User: The target is a RelE/ParE family toxin from a Lachnospiraceae type II toxin-antitoxin system: MFGGNAALATSLFARINAMQQASVIKDIVMMPTFHFHKLSGNMDGFFAIDVKTRRDLWRIIIQPLDENEEPYDPCNIDEIAGVVRIVEVKEVSKHYE
The starting binder is a nanobody: EVQLVESGGGVVQPGGSLRLSCAASGFTFSKSGMSWVRQAPGKGPEWVSSINSNGDDTLYADSVKGRFTISRDNSKNTLYLQMNSLRPEDTALYYCARDPFGSGTSIKINLGSHSSQGTLVTVSS

Predicted structure:
Amino acid sequence: MFGGNAALATSLFARINAMQQASVIKDIVMMPTFHFHKLSGNMDGFFAIDVKTRRDLWRIIIQPLDENEEPYDPCNIDEIAGVVRIVEVKEVSKHYE
Amino acid sequence: EVQLVESGGGVVQPGGSLRLSCAASGFTFSKSGMSWVRQAPGKGPEWVSSINSNGDDTLYADSVKGRFTISRDNSKNTLYLQMNSLRPEDTALYYCARDPFGSGTSIKINLGSHSSQGTLVTVSS
């Protein structure tokens, strides 16, 4: 993955470790360099953060989970960000502009 | 459910060698990519090396290339890191992690936790 790009792999694992250090998902939402944002359409309930920079176009796709490891439905991030302690990394993918 | 248990750390002199092991359970090890990550005191985590599920594709950080060798034994569900020519700057807590983008499976992260305890490597005279 990443075509053997060590710099992207390094940034990915640094972000994963930063999420493990977060207390709740709000800490991730508030990290400016992650550019946490909501996805829409068929990706409703999912969110993205940058792997490295916005220009690299690589994103980590995550879904907040409740204490039973189930997705929130509806998923209203503003209401749950302070209590979410589990996230699922669904994929790491390259997005077009 | 998922457990990763590191061992093999210790105190060595500069130029010495250590072999770290990571025993894995609770998932299909042979279908997961794996990584080594280290965290020096007072510093953020640093990716060290990665290996794909069948072991034939490896990556290394520039700082360890030529000195460290990642390997795996899928029959023993064990990941290894052979560390040679150790330097004081290699001193860190080393831990293994599942690679979320090499396995085709999603990974659940418990916020506020490490995926494992790690094994401490101290390189000092």
Where is the site?

Model: It spans a helical face of the target, including F13, I16 and Q20, and a strand running from I86 to V92. Numbering is sequential along each chain, with no antibody scheme. All structures and binding effects here, however plausible, are computed rather than measured.

User: Could I109V give the binder a tighter hold on the target?

Model: No, the predicted hold stays similar. Valine trims one carbon from a hydrophobic side chain in the binder's long CDR3 loop. Neither version has a reliable placement on the target, so the start remains the running best.

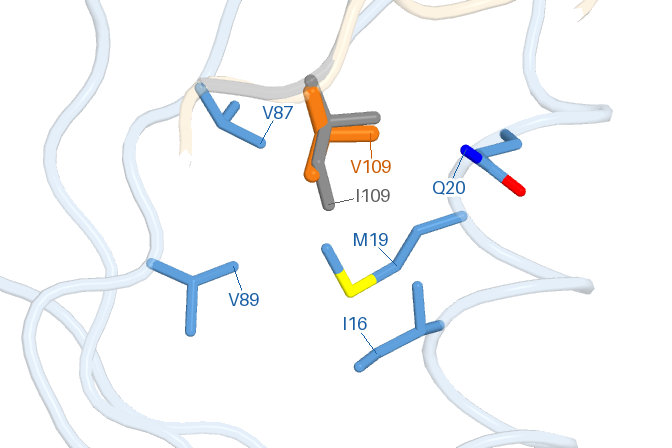
I109V, with the old side chain in gray, the new one in orange, and target residues including M19, Q20 and V89 in blue. Throughout, dashed lines are the polar contacts of just the one model drawn; a bond that most other predictions lack is treated as absent in the text.

User: Is P100E with L111H better, worse or a tie?

Model: Worse, by prediction. Two nonpolar loop residues become polar, but neither design docks convincingly, so contacts cannot explain the decline. Both mutations are dropped.

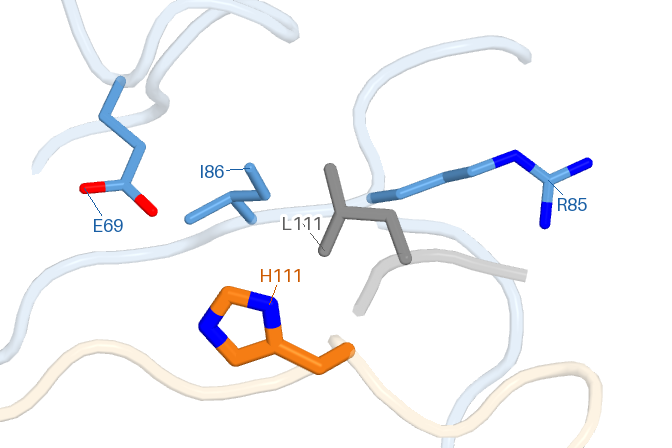
L111H near target E69, R85 and I86, with the old binder laid onto the new pose.

User: True or false: N110Q binds less tightly than the running best.

Model: False; computed binding is roughly equal. The loop keeps an amide on a slightly longer side chain, and the pose is still uncertain. N110 stays.

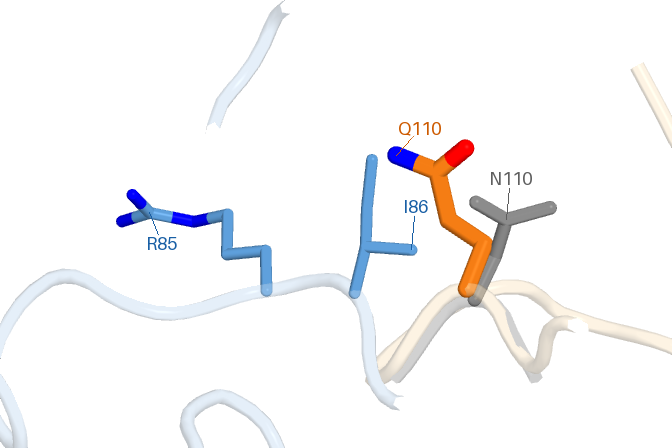
N110Q beside target R85 and I86.

User: Is L59Q with I107K expected to bind less well than the running best?

Model: No, comparable binding is expected. This mutant swaps hydrophobic residues for an amide just past CDR2 and a positive charge in CDR3. With no dependable pose, the tie says little about either position, and neither mutation is kept.

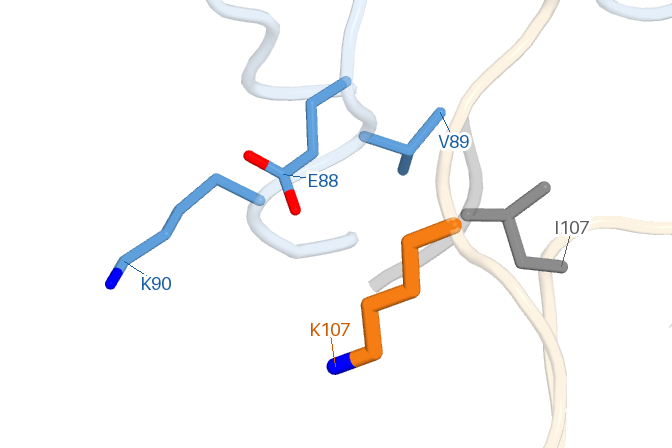
I107K beside target E88, V89 and K90.

User: Assume I109L is introduced. Is binding predicted to drop?

Model: No, it is predicted to stay level. Leucine only moves the side chain's branch point, and the binder still finds no clear placement. The start remains the running best.

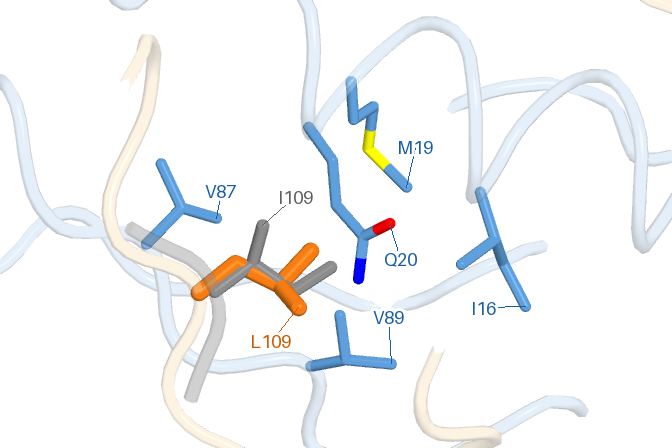
I109L among target I16, M19, Q20, V87 and V89.

User: Could F101Y tighten the hold?

Model: Yes, a far tighter hold is predicted, and a well-defined pose appears. Binder Y101, in CDR3, rests against target M1, F2, W58 and V92 and hydrogen-bonds to the backbone of F2. Tyrosine keeps a ring suited to this hydrophobic patch, and its added hydroxyl plausibly helps anchor the loop. This mutant becomes the running best.

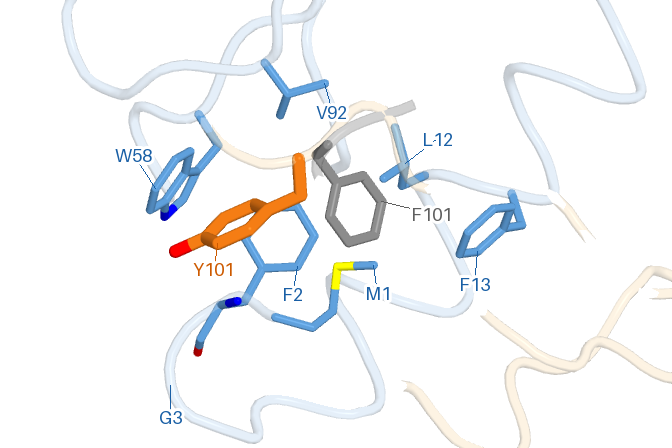
F101Y among target residues including M1, F2, W58 and V92.

User: How would you tag S50D with S106T: better, worse or tie?

Model: Worse, by a large predicted margin. Binder S50 only grazes target M1, while binder S106 hydrogen-bonds to target E88 and lies against K90. The mutant loses its reliable pose. A charge at 50 or an extra methyl at 106 could be responsible, and both serines stay.

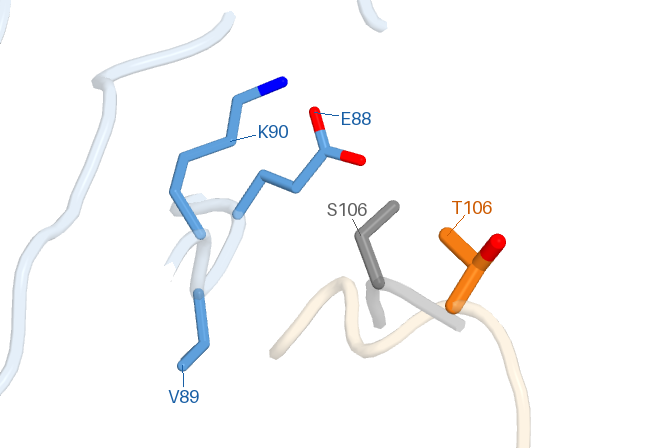
S106T beside target E88, V89 and K90.

User: True or false: S113D weakens binding.

Model: False; it is modelled to bind more tightly. Binder S113 has a backbone hydrogen bond with target Q20, whereas D113 only brushes that residue. However, neighboring binder H114 gains contact with target Q21, so the benefit may come from how the end of the loop settles. S113D is carried forward.

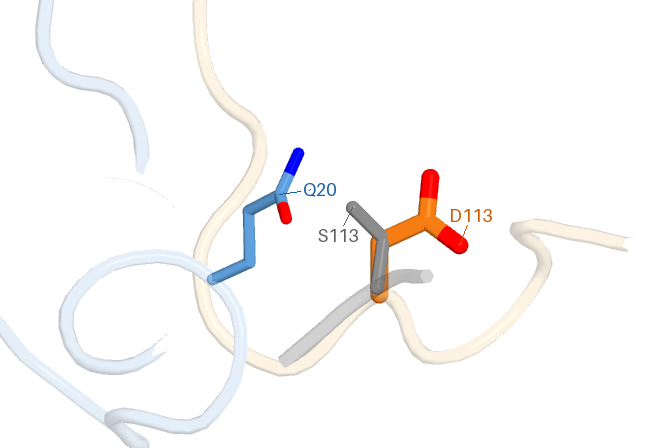
S113D beside target Q20.

User: Would you expect Y101R with G112N to bind less well?

Model: No, better binding is expected. Binder R101 keeps target F2 and V92, trades M1 and W58 for L12, and hydrogen-bonds to the backbone of G3. Like tyrosine, arginine offers a nonpolar stretch ending in a hydrogen-bond donor. Binder N112 retains glycine's backbone bonds with target Q20 and A22. Elsewhere, binder D99 moves from target M1 to F13, and binder L111 gains target S23. Neither mutation can take sole credit, and both join the running best.

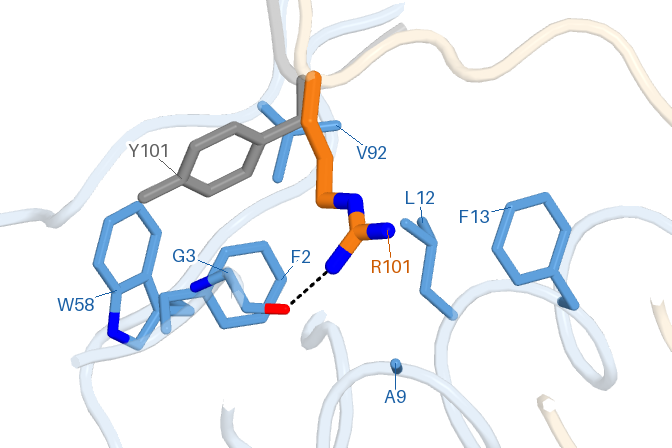
Y101R among target residues including F2, G3, L12 and V92.

User: Suppose S106F and L111V go in. Is binding predicted to drop?

Model: Yes, it is predicted to drop sharply, leaving no trustworthy pose. Phenylalanine cannot reproduce serine's side-chain hydrogen bonding near target E88. Binder L111 nestles among target A22 through I25 and R85 through V87, a space that the shorter valine may underfill. Either change could matter, and neither is kept.

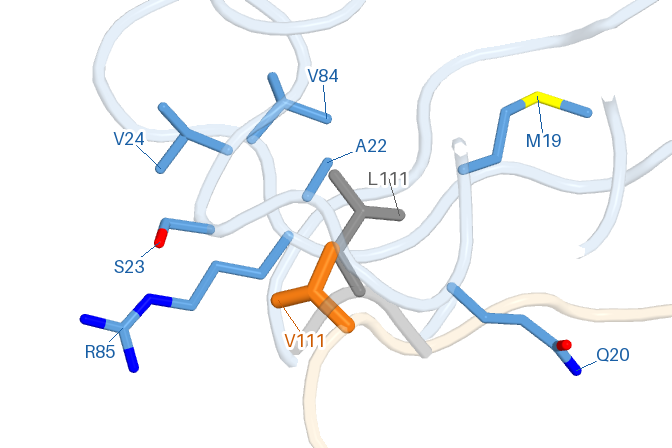
L111V among target residues including A22, S23, V24 and R85.

User: Could S35E give a tighter hold?

Model: No, the computed hold is much looser. Position 35, on the nanobody's body, touches target F13 before and after. Binder S50 gains target F2, but binder P45 loses target A14, binder W47 loses its backbone hydrogen bond to target T10, and binder I109 loses target M19. A larger, charged group beside the F13 ring probably unsettles the wider interface. S35 stays.

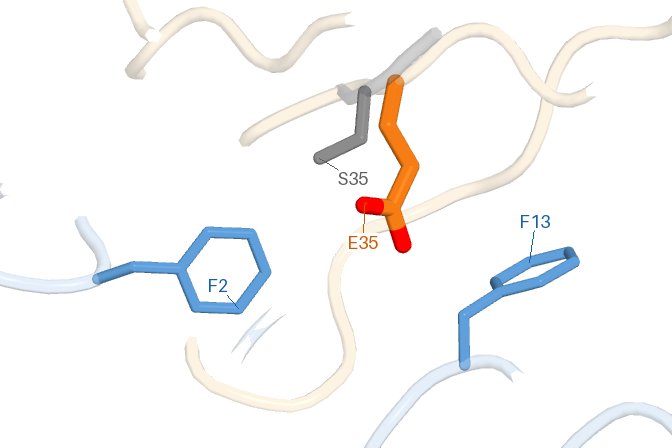
S35E beside target F2 and F13.

User: Better, worse or tie for P100L with R101M?

Model: Far worse, the prediction says. Binder P100 fits against target L12, I16, V89 and V92, where helix meets strand, and the mutant no longer docks reliably. Leucine gives up proline's rigidity, while methionine lacks arginine's donor groups for the target G3 backbone. Their effects cannot be separated, and the running best stands.

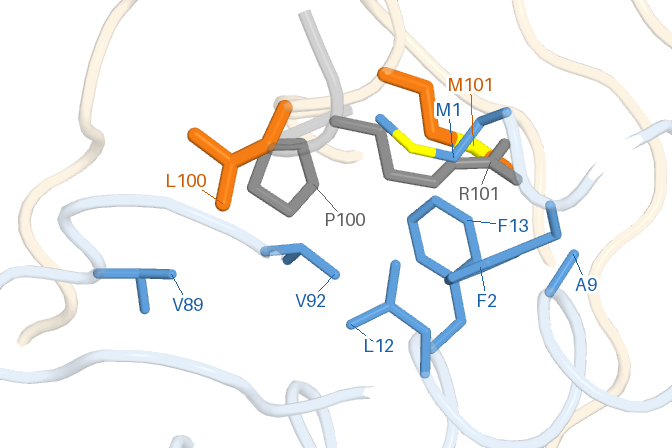
P100L and R101M among target residues including F2, L12, V89 and V92.

User: True or false: I107Y with I109L binds less tightly.

Model: False; predicted binding is about equal. Binder Y107 keeps both the packing and the backbone hydrogen bond with target V89. Binder L109 keeps the backbone bond with target V87 and contacts with M19, Q20 and V89, adding packing against V87. Binder K108 gains target E69, while binder L111 loses target S23 and V87. The loop pairs with the target strand through its backbone, which may explain the tolerance. Neither mutation is adopted.

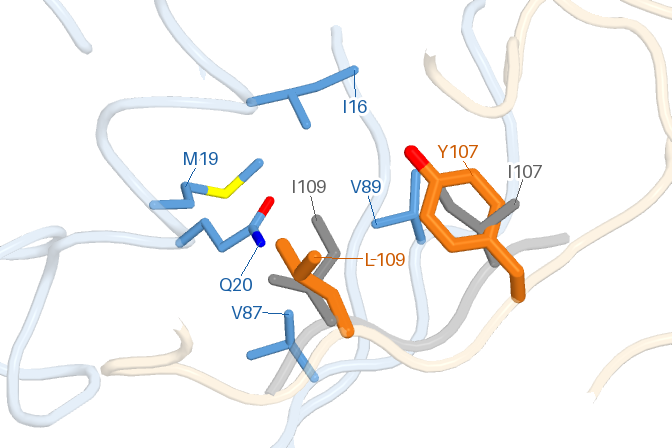
I107Y and I109L among target I16, M19, Q20, V87 and V89.

User: Would one anticipate a loss from L59N with H114T?

Model: No, similar binding is predicted. Binder L59 lies against target G3 and G4, whereas N59 merely skims the target's first residues, and binder T114 lets go of target Q21. Binder S50, N52 and D99 pick up target F2 as R101 releases it. The lost contacts seem minor or compensated, and the running best is unchanged.

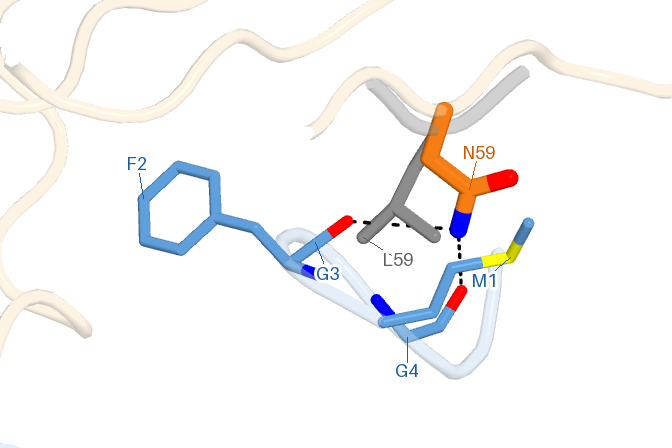
L59N beside target M1, F2, G3 and G4.

User: Assume I107H is introduced. Does predicted binding fall?

Model: Yes, it is predicted to fall steeply. Binder H107 keeps the backbone bond with target V89 but stops packing against it, and binder I109 loses target M19. New contacts from binder D99 to target M1 and binder K108 to target E69 do not compensate. Since the mutant carrying tyrosine here ties, histidine's polarity is a likelier problem than its ring. I107 stays.

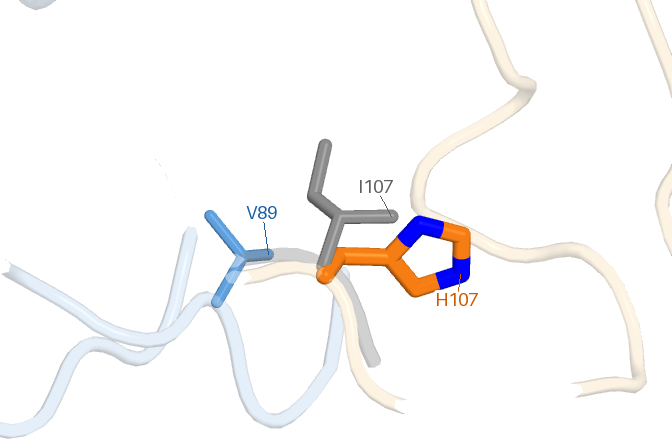
I107H beside target V89.

User: Could I107M with D113S strengthen the hold?

Model: No, the modelled hold is much the same. Binder M107 keeps the backbone bond with target V89 and shifts its packing to I16, apparently trading one hydrophobic partner for another. At binder position 113, both aspartate and serine now make a backbone bond with target Q20. Neither mutation is carried forward.

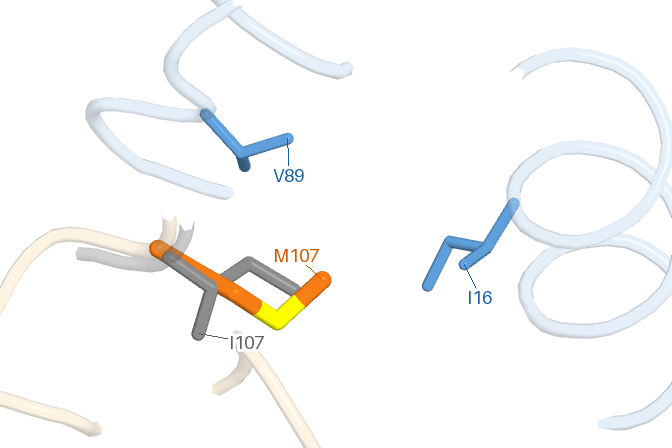
I107M beside target I16 and V89.

User: Tag P100Y with N110Y as better, worse or tie.

Model: Much worse, as computed, with no settled pose. Tyrosine may be too bulky for proline's niche among target L12, I16, V89 and V92. Binder N110 has only glancing contact with target Q20, R85 and I86, but its replacement could contribute too. Both mutations are discarded.

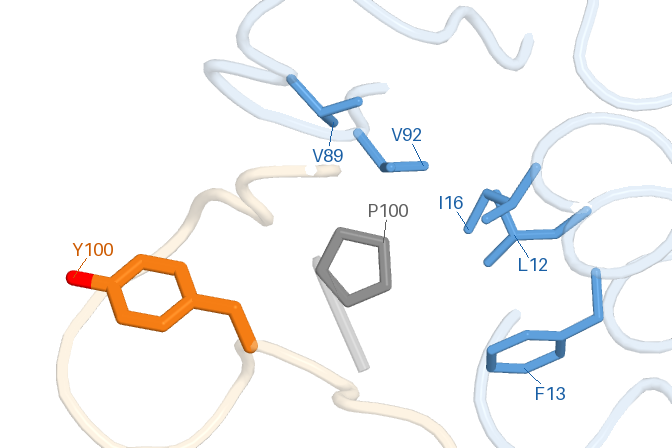
P100Y near target L12, F13, I16, V89 and V92, with the mutant laid onto the earlier pose.

User: True or false: N110R alone binds less tightly.

Model: True, far less tightly in the prediction, and the pose becomes uncertain. The light contacts of binder N110 do not readily explain this. A long, positive side chain might crowd the strand or repel target R85. N110 stays.

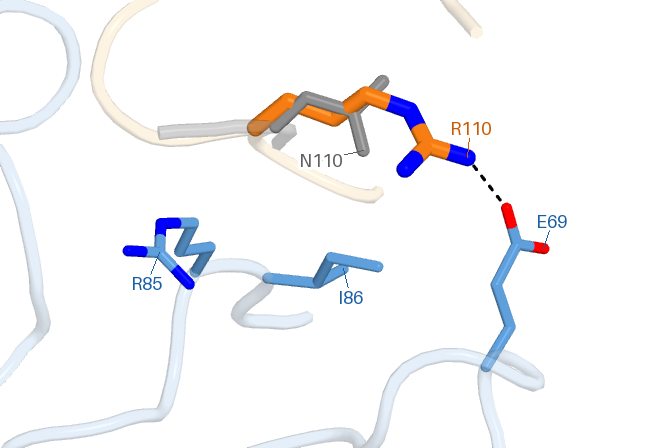
N110R near target E69, R85 and I86.

User: Would you expect R98Y to bind less well than the running best?

Model: Yes, it is predicted to bind far less well. Binder R98, at the base of CDR3, hardly reaches target F13. With Y98 the pose shifts, and it makes a backbone hydrogen bond to target N17. Binder S35 and V37 slide from target F13 to N17, and binder P45 loses target A14. Arginine may support the loop's shape, and it is retained.

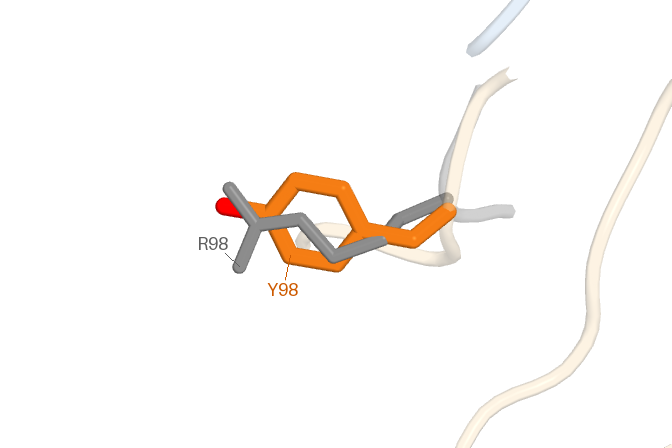
R98Y, with the old binder laid onto the new pose and no target residue close enough to draw.

User: Which design is best overall?

Model: The one carrying F101R, G112N and S113D relative to the start, with a confidently modelled interface and far better predicted binding: EVQLVESGGGVVQPGGSLRLSCAASGFTFSKSGMSWVRQAPGKGPEWVSSINSNGDDTLYADSVKGRFTISRDNSKNTLYLQMNSLRPEDTALYYCARDPRGSGTSIKINLNDHSSQGTLVTVSS

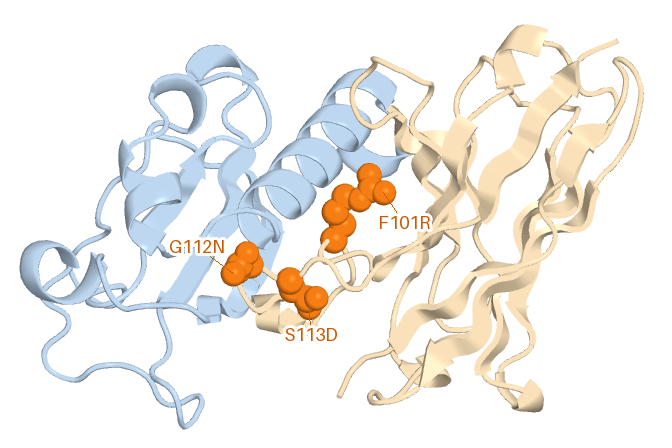
The whole final complex, with the target in pale blue, the binder in pale orange and side chains that differ from the start as orange spheres.

User: What does this target want from a binder?

Model: The predictions favor a loop that pairs with the target strand, with the backbones of binder 107, 109 and 111 bonding to target V89, V87 and R85. These positions suit hydrophobic side chains, with some latitude at 107 and 109. Alongside them, binder S106 hydrogen-bonds to target E88, binder K108 forms a salt bridge with target E69, and binder N112 and D113 hold the backbone around target Q20.

On the helical face, they favor compact proline at binder 100 and, at 101, a side chain that both packs and donates a hydrogen bond, such as arginine or tyrosine. Binder S35, V37, W47, A97 and D99 cover target F13.

They argue against glutamate at 35, tyrosine at 98, histidine at 107 and arginine at 110. Replacing P100, enlarging S106 or shortening L111 also looks risky, though that evidence comes only from paired mutations.